# Side-chain swaps in a minibinder against ribosomal RNA large subunit methyltransferase H

The target was bacterial ribosomal RNA large subunit methyltransferase H.

Target sequence: MNIKIVVVGKIKEKIYQQRILEYLKWIDQDVKTDLIILKESSGKKLDQKLKPYLHSNNYTICVSEDGKQLSSKQFSEYIFERTQDLTFFIGGPDGHPQVIEKESKSILSLSNLTLPHEMALLVLAEQIFRAISIKKGSKYHR

Starting binder sequence: GPPRYRLRAIIIEEDKDDEAKVEVTVIRTDGDGRRTTEQANYLVRIRRDGSTVTVTVTEIDKPVPDAMFAAVLAALSKVFKSR

A model of the two together, with the target as the first chain:
Amino acid sequence: MNIKIVVVGKIKEKIYQQRILEYLKWIDQDVKTDLIILKESSGKKLDQKLKPYLHSNNYTICVSEDGKQLSSKQFSEYIFERTQDLTFFIGGPDGHPQVIEKESKSILSLSNLTLPHEMALLVLAEQIFRAISIKKGSKYHR
Amino acid sequence: GPPRYRLRAIIIEEDKDDEAKVEVTVIRTDGDGRRTTEQANYLVRIRRDGSTVTVTVTEIDKPVPDAMFAAVLAALSKVFKSR
Repeated sequence: MNIKIVVVGKIKEKIYQQRILEYLKWIDQDVKTDLIILKESSGKKLDQKLKPYLHSNNYTICVSEDGKQLSSKQFSEYIFERTQDLTFFIGGPDGHPQVIEKESKSILSLSNLTLPHEMALLVLAEQIFRAISIKKGSKYHR
Repeated sequence: GPPRYRLRAIIIEEDKDDEAKVEVTVIRTDGDGRRTTEQANYLVRIRRDGSTVTVTVTEIDKPVPDAMFAAVLAALSKVFKSR
């Protein structure tokens, strides 16, 4: 199984970017994970850049505060019970384009709190790493 | 054995119709299995001629190993040709 994370908008805080890339390096030992960060834009121009990721064979997941919340254990089960590769979308400061919200296969929430996109990406990366640890029986998750 | 490179992150920092500036992150695996993270910056030029899309990738920093550049070129071409 492979994971792709598609994010709209650059990571402003270098410390966040560094930590995200460390999680991705650790995750990659068990699950191939690619990160694509698109330049912030809007309208049809942004939709066109997202279309290849939305119209792939991957199972598409829109990350939104309005989505279904899962515990870390449920999230691990959610990821590893599927046979398809996964694509997570994280929206920019103005949220997701409608095409992503309407056409993604699922909508998940990381928190009821509104998070800046770079913090949402950090949380997602940590939760994927945690989900692997749960799957393997590692002590990282208590 | 020779080192191997695997692209992990593509960050598009400047994105114009015919040109983009990207930072890529690769995982380098040595012959003894040691894994390190390396980052490099590239200028991507996109030329459209009828239905043909040509992607040219130029190193902005110092040259990288040929195997790394080949992996980066393949990944960036896929991203920008699909748009």

All structures and binding effects described here were predicted from computer models of the interface, and none was measured.

## p.Glu13Leu

Swapping Glu13 for leucine in the binder's first strand made computed binding go up. Both residues formed a backbone hydrogen bond to target Lys39, so the position's own contact was unchanged. The difference appeared next door, where binder Ile12 began to rest against target Leu38. Leucine may have helped indirectly, by settling this stretch of strand against the target. This design became the current lead.

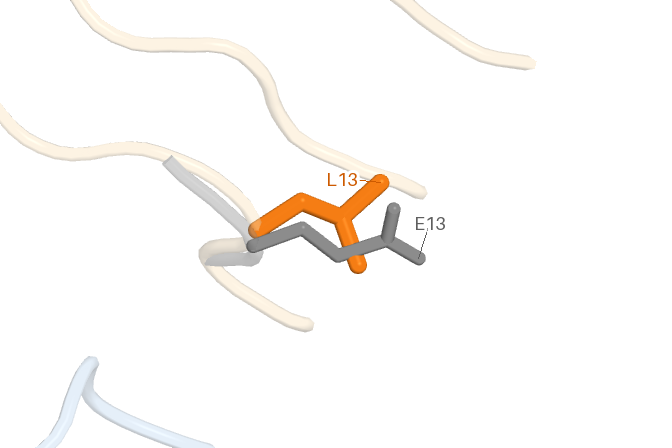
Close-up of p.Glu13Leu with the old side chain in gray and the new one in orange; target residues, blue in the close-ups, are too distant to appear here. Only one of the repeated predictions is pictured each time, with dashes for its possible hydrogen bonds; a bond that most other predictions lack is treated as absent in the text.

## p.Arg83Met

With methionine replacing Arg83 at the binder's C-terminus, the design came out far behind the current lead in the prediction. Arginine had lain against target Lys49, even though both were positively charged. Methionine removed that repulsion but only grazed target Leu38, Lys49, Pro52 and Tyr53. The lost packing apparently outweighed any electrostatic relief.

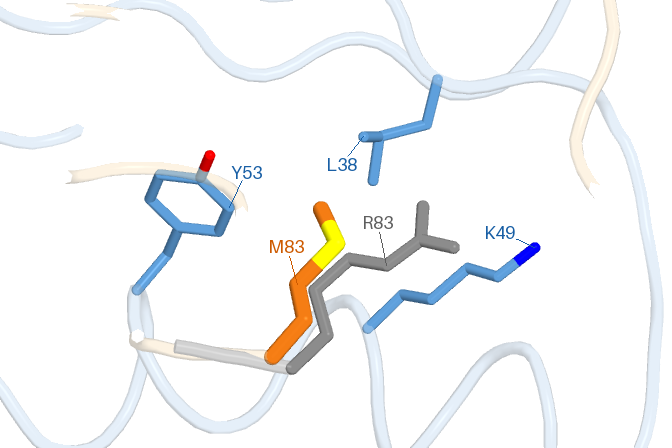
The p.Arg83Met swap beside target Leu38, Lys49 and Tyr53.

## p.Ile10Phe

Phenylalanine in place of Ile10, in the binder's first strand, was predicted to be very harmful. Ile10 had made backbone hydrogen bonds with target Leu35 and Ile37, as neighboring strands do in a β-sheet, while its side chain met target Ile36. The new design could not be placed reliably on the target. A rigid aromatic ring may have been too bulky for this close pairing.

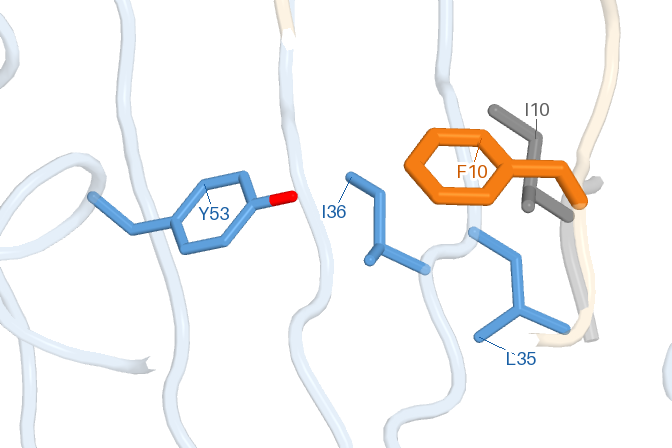
The p.Ile10Phe swap with target Leu35, Ile36 and Tyr53.

## p.Ala9Met

The modelled interaction got much weaker when binder Ala9 became methionine. Alanine's methyl group had sat against target Leu35, within the paired strands. With methionine, no dependable binding arrangement emerged, which suggested that a long side chain was hard to accommodate there, even a hydrophobic one.

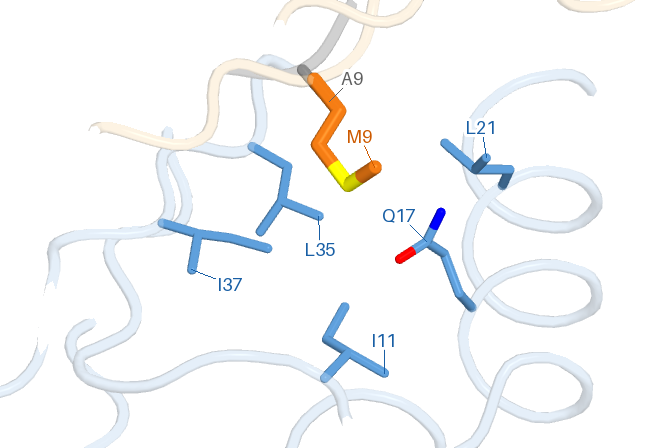
The p.Ala9Met swap among target Ile11, Gln17, Leu21, Leu35 and Ile37.

## p.Glu23Pro

Changing Glu23 to proline in the binder's second strand sent computed binding sharply down. Glutamate had formed a hydrogen bond with target Gln17, whereas the proline design's position on the target was uncertain. Proline lacks a backbone amide hydrogen and restricts the chain's geometry, so it may have disturbed the binder's own sheet as well as removing a polar group.

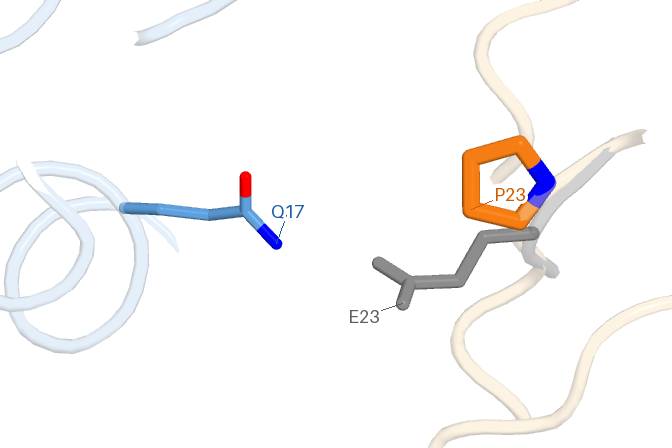
The p.Glu23Pro variant laid onto the current lead's pose, near target Gln17.

## p.Ile10Tyr

A design carrying tyrosine instead of binder Ile10 fell far behind in the prediction. Where isoleucine had paired with target Leu35 and Ile37 and touched Ile36, tyrosine gave no well-defined complex. Its hydroxyl group offered a hydrogen bond that phenylalanine could not make, yet the two fared alike, pointing to the ring as the likely problem.

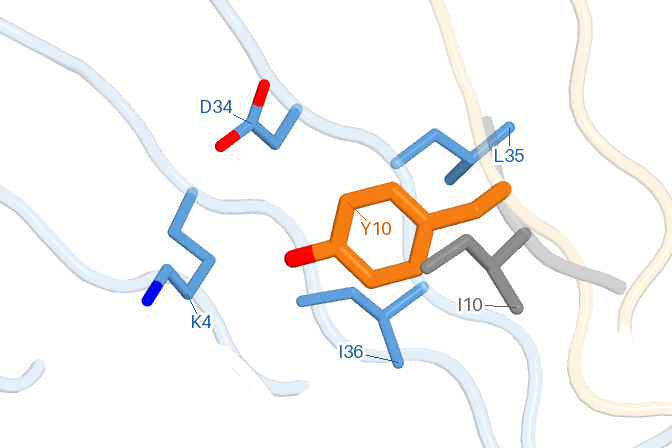
The p.Ile10Tyr swap with target Lys4, Asp34, Leu35 and Ile36.

## p.Ala9Leu

Replacing binder Ala9 with leucine was predicted to be strongly harmful. Leucine kept alanine's contact with target Leu35 and also reached Leu21 and Ile37. Binder Arg6 gained a salt bridge to target Asp34, and binder Arg8 a hydrogen bond to the backbone of target Leu24, while binder Glu23 lost its bond to target Gln17.

These changes, mostly gains, did not explain the result. Together with the methionine swap, it suggested that extra bulk at position 9 strained the fit, however many neighbors the side chain touched.

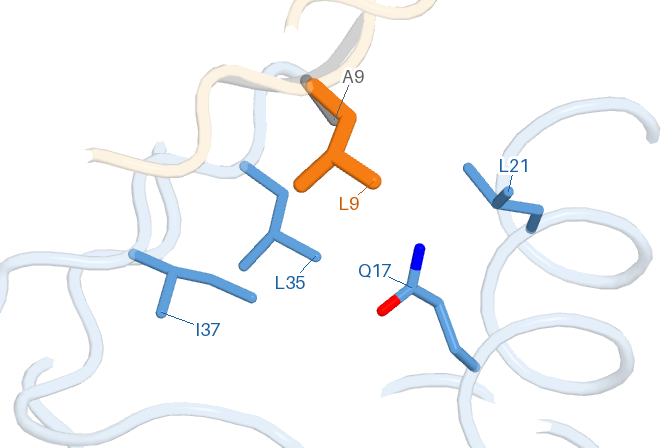
The p.Ala9Leu swap among target Gln17, Leu21, Leu35 and Ile37.

## p.Asp15Lys

Computed binding dropped steeply when Asp15, late in the binder's first strand, became lysine. Aspartate had leaned on target Lys39 and formed a salt bridge with target Lys49. The new design had no reliable placement, plausibly because reversing the charge turned attraction to these lysines into repulsion.

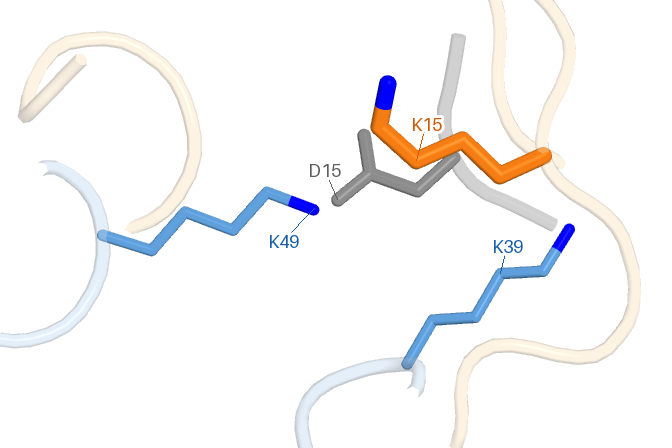
The p.Asp15Lys swap beside target Lys39 and Lys49.

## p.Ile10Asn

Asparagine in place of binder Ile10 made the modelled interaction far weaker. The complex became too uncertain to show whether the pairing with target Leu35 and Ile37 survived. Asparagine is not bulky, but it is polar, a poor partner for target Ile36 and less suited to strands. Taken with the aromatic swaps, this implied that the position needed both moderate size and hydrophobic character.

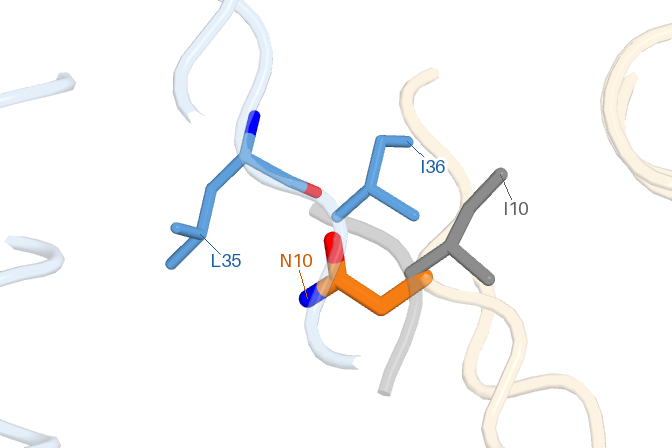
The p.Ile10Asn variant superimposed on the current lead's pose, with target Leu35 and Ile36.

## p.Leu13Ile

Exchanging binder Leu13 for isoleucine was predicted to be harmless but brought no clear gain. The backbone hydrogen bond to target Lys39 persisted. Since that contact did not involve the binder's side chain, moving the branch point probably mattered little. The current lead kept leucine.

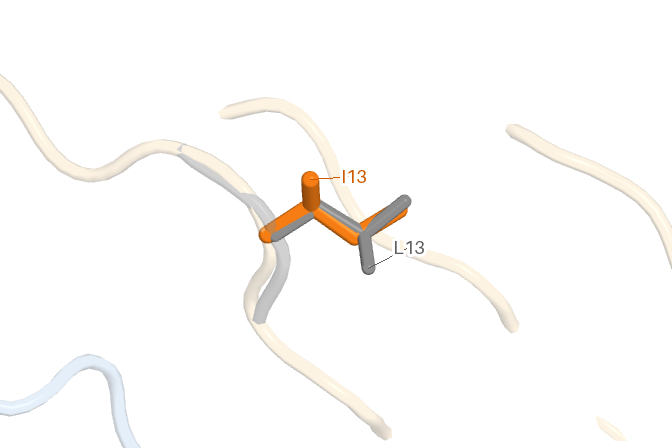
Close-up of p.Leu13Ile, with no target residue near enough to be drawn.

## p.Glu23Asn

Computed binding stayed about level when binder Glu23 became asparagine. The hydrogen bond to target Gln17 disappeared, and asparagine found no lasting partner on the target. Elsewhere, binder Arg6 gained a salt bridge to target Asp34, and binder Ile27 lost contact with target Lys25.

The Gln17 bond therefore seemed dispensable or easily offset, making backbone disruption the likelier explanation for proline's effect. Glu23 remained in the current lead.

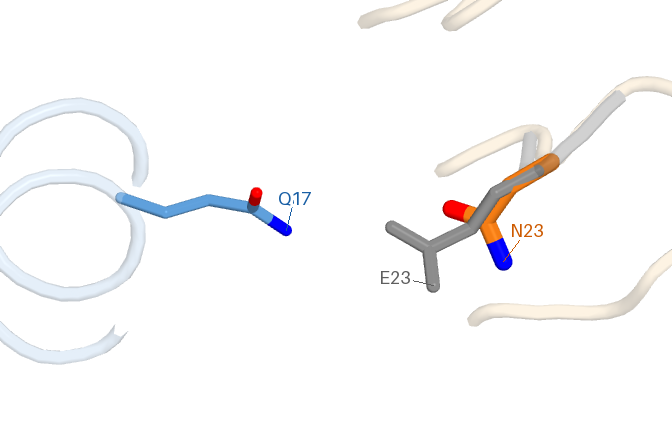
The p.Glu23Asn swap near target Gln17.

## p.Val79Trp

Tryptophan in place of Val79, in the binder's helix, left the design far behind in the prediction. Valine had only brushed target Tyr53, and the tryptophan design settled into no trustworthy complex. Losing so faint a contact hardly explained the drop. The large indole ring may have crowded either the interface or the binder's own fold.

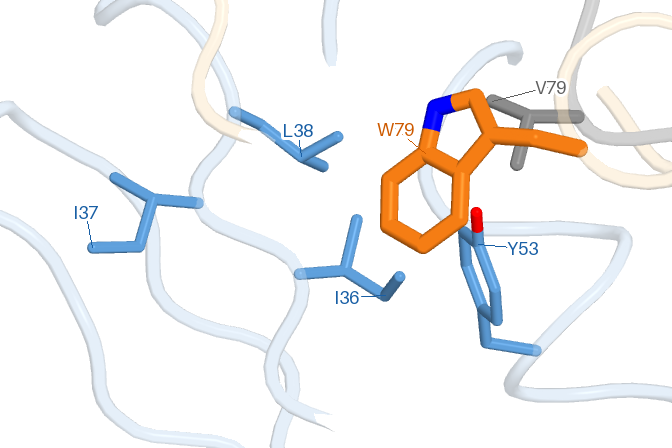
The p.Val79Trp variant laid onto the current lead's pose, with target Ile36, Ile37, Leu38 and Tyr53.

## p.Arg35Tyr

The modelled interaction weakened greatly when Arg35, in the binder's third strand, was swapped for tyrosine. Arginine had formed a salt bridge with Asp28 on a target helix, and after the swap the binder's placement was unresolved. Tyrosine is neutral and less flexible, so the result probably reflected a need for positive charge within reach of that aspartate.

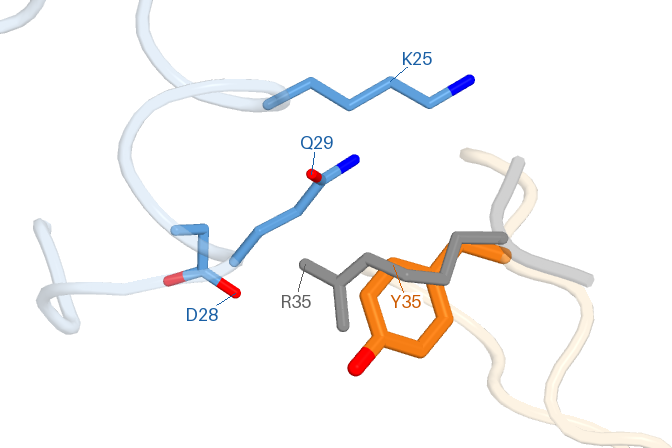
The p.Arg35Tyr swap with target Lys25, Asp28 and Gln29.

## p.Leu7Val

Shortening Leu7 to valine in the binder's first strand put the design ahead in the prediction. Both residues made only glancing contact with target Asp34, and binder Ile10 lost its packing against target Ile36, so the contacts did not account for the gain. One possibility was that valine, a β-branched residue that favors extended backbones, steadied the pairing strand. The swap joined p.Glu13Leu in the current lead.

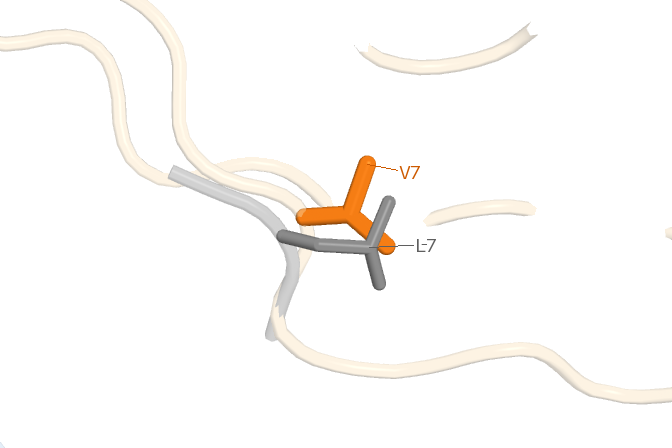
Close-up of p.Leu7Val, with no target residue close enough to be shown.

## p.Ile12Glu

Glutamate in place of binder Ile12 drove computed binding far down. Isoleucine had shared a backbone hydrogen bond with target Ile37 and nestled against target Leu38. The glutamate design yielded no convincing arrangement on the target. A carboxylate is costly to remove from water, and it probably suited this hydrophobic neighbor poorly.

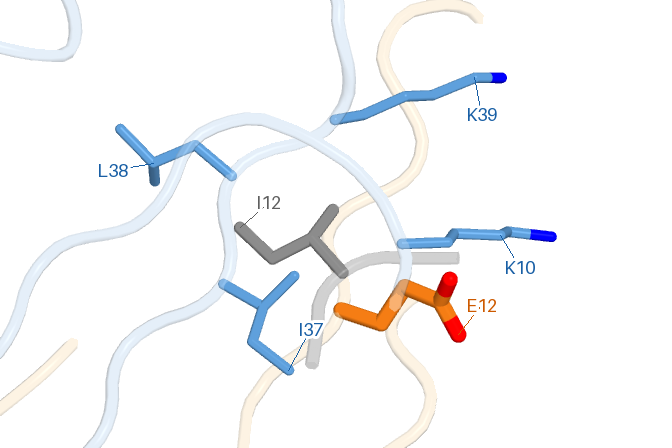
The p.Ile12Glu swap with target Lys10, Ile37, Leu38 and Lys39.

## p.Ile12Trp

Swapping binder Ile12 for tryptophan was predicted to be highly harmful. Isoleucine's contacts with target Ile37 and Leu38 gave way to a complex too uncertain to interpret. Hydrophobicity alone thus seemed insufficient. Like glutamate, tryptophan lacked the compact, β-branched shape that may have supported the strand pairing.

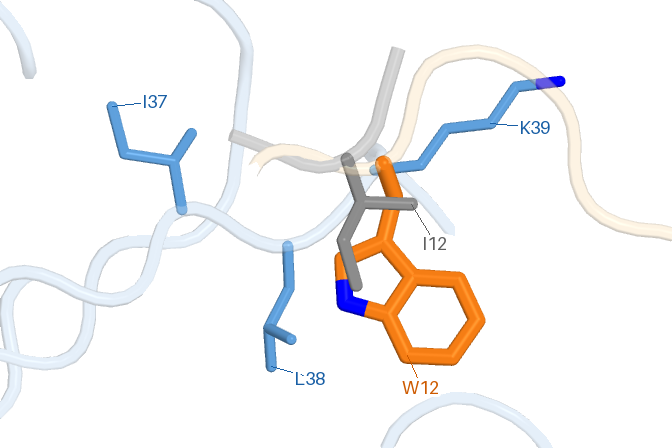
The p.Ile12Trp swap beside target Ile37, Leu38 and Lys39.

## p.Arg8Leu

The modelled interaction got stronger when Arg8, in the binder's first strand, became leucine. Arginine had rested against target Leu24 and Asp28, forming a salt bridge with the latter. Leucine gave up that bridge and fitted against target Leu24 and Lys25, keeping the backbone hydrogen bond with target Leu35. Binder Arg6 gained packing against target Asp28 and a hydrogen bond to the backbone of target Thr33. Binder Ile10 regained its contact with target Ile36, while binder Ile12 lost its own with target Leu38.

Leucine plausibly suited the nonpolar part of the target helix, leaving Asp28 to the binder's other arginines. The swap was carried into the current lead.

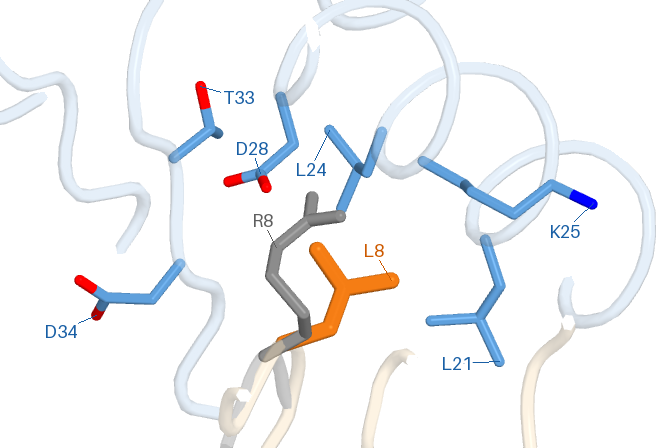
The p.Arg8Leu swap among target Leu21, Leu24, Lys25, Asp28, Thr33 and Asp34.

## p.Leu7Val/p.Arg8Leu/p.Glu13Leu

The best design of the series combined p.Leu7Val/p.Arg8Leu/p.Glu13Leu. It came out far ahead of the starting binder in the prediction, and its interface was modelled with confidence.

Final binder sequence: GPPRYRVLAIIILEDKDDEAKVEVTVIRTDGDGRRTTEQANYLVRIRRDGSTVTVTVTEIDKPVPDAMFAAVLAALSKVFKSR

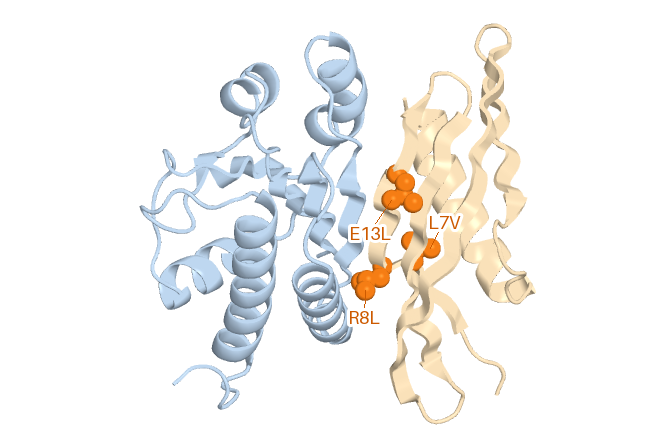
The whole final complex, with the target in pale blue, the binder in pale orange and the side chains changed by p.Leu7Val/p.Arg8Leu/p.Glu13Leu as orange spheres.

## What the target wanted from a binder

The predictions favored a binder whose first strand paired with target Leu35 and Ile37 through the backbone of positions 8, 10 and 12. Along that strand, they preferred valine at 7, leucine at 8 against the target helix, a small alanine at 9, and isoleucine at 10 and 12. Leucine and isoleucine served about equally at 13.

Around this core, the favored design kept complementary charges, with binder Arg6 and Arg35 meeting target Asp28 and binder Asp15 meeting target Lys49. Arginine was preferred to methionine at binder position 83 despite the nearby like charge, while position 23 accepted glutamate or asparagine.

The predictions argued against larger side chains at binder position 9, aromatic or polar replacements at 10 and 12, charge reversal at 15, proline at 23, tyrosine at 35 and tryptophan at 79.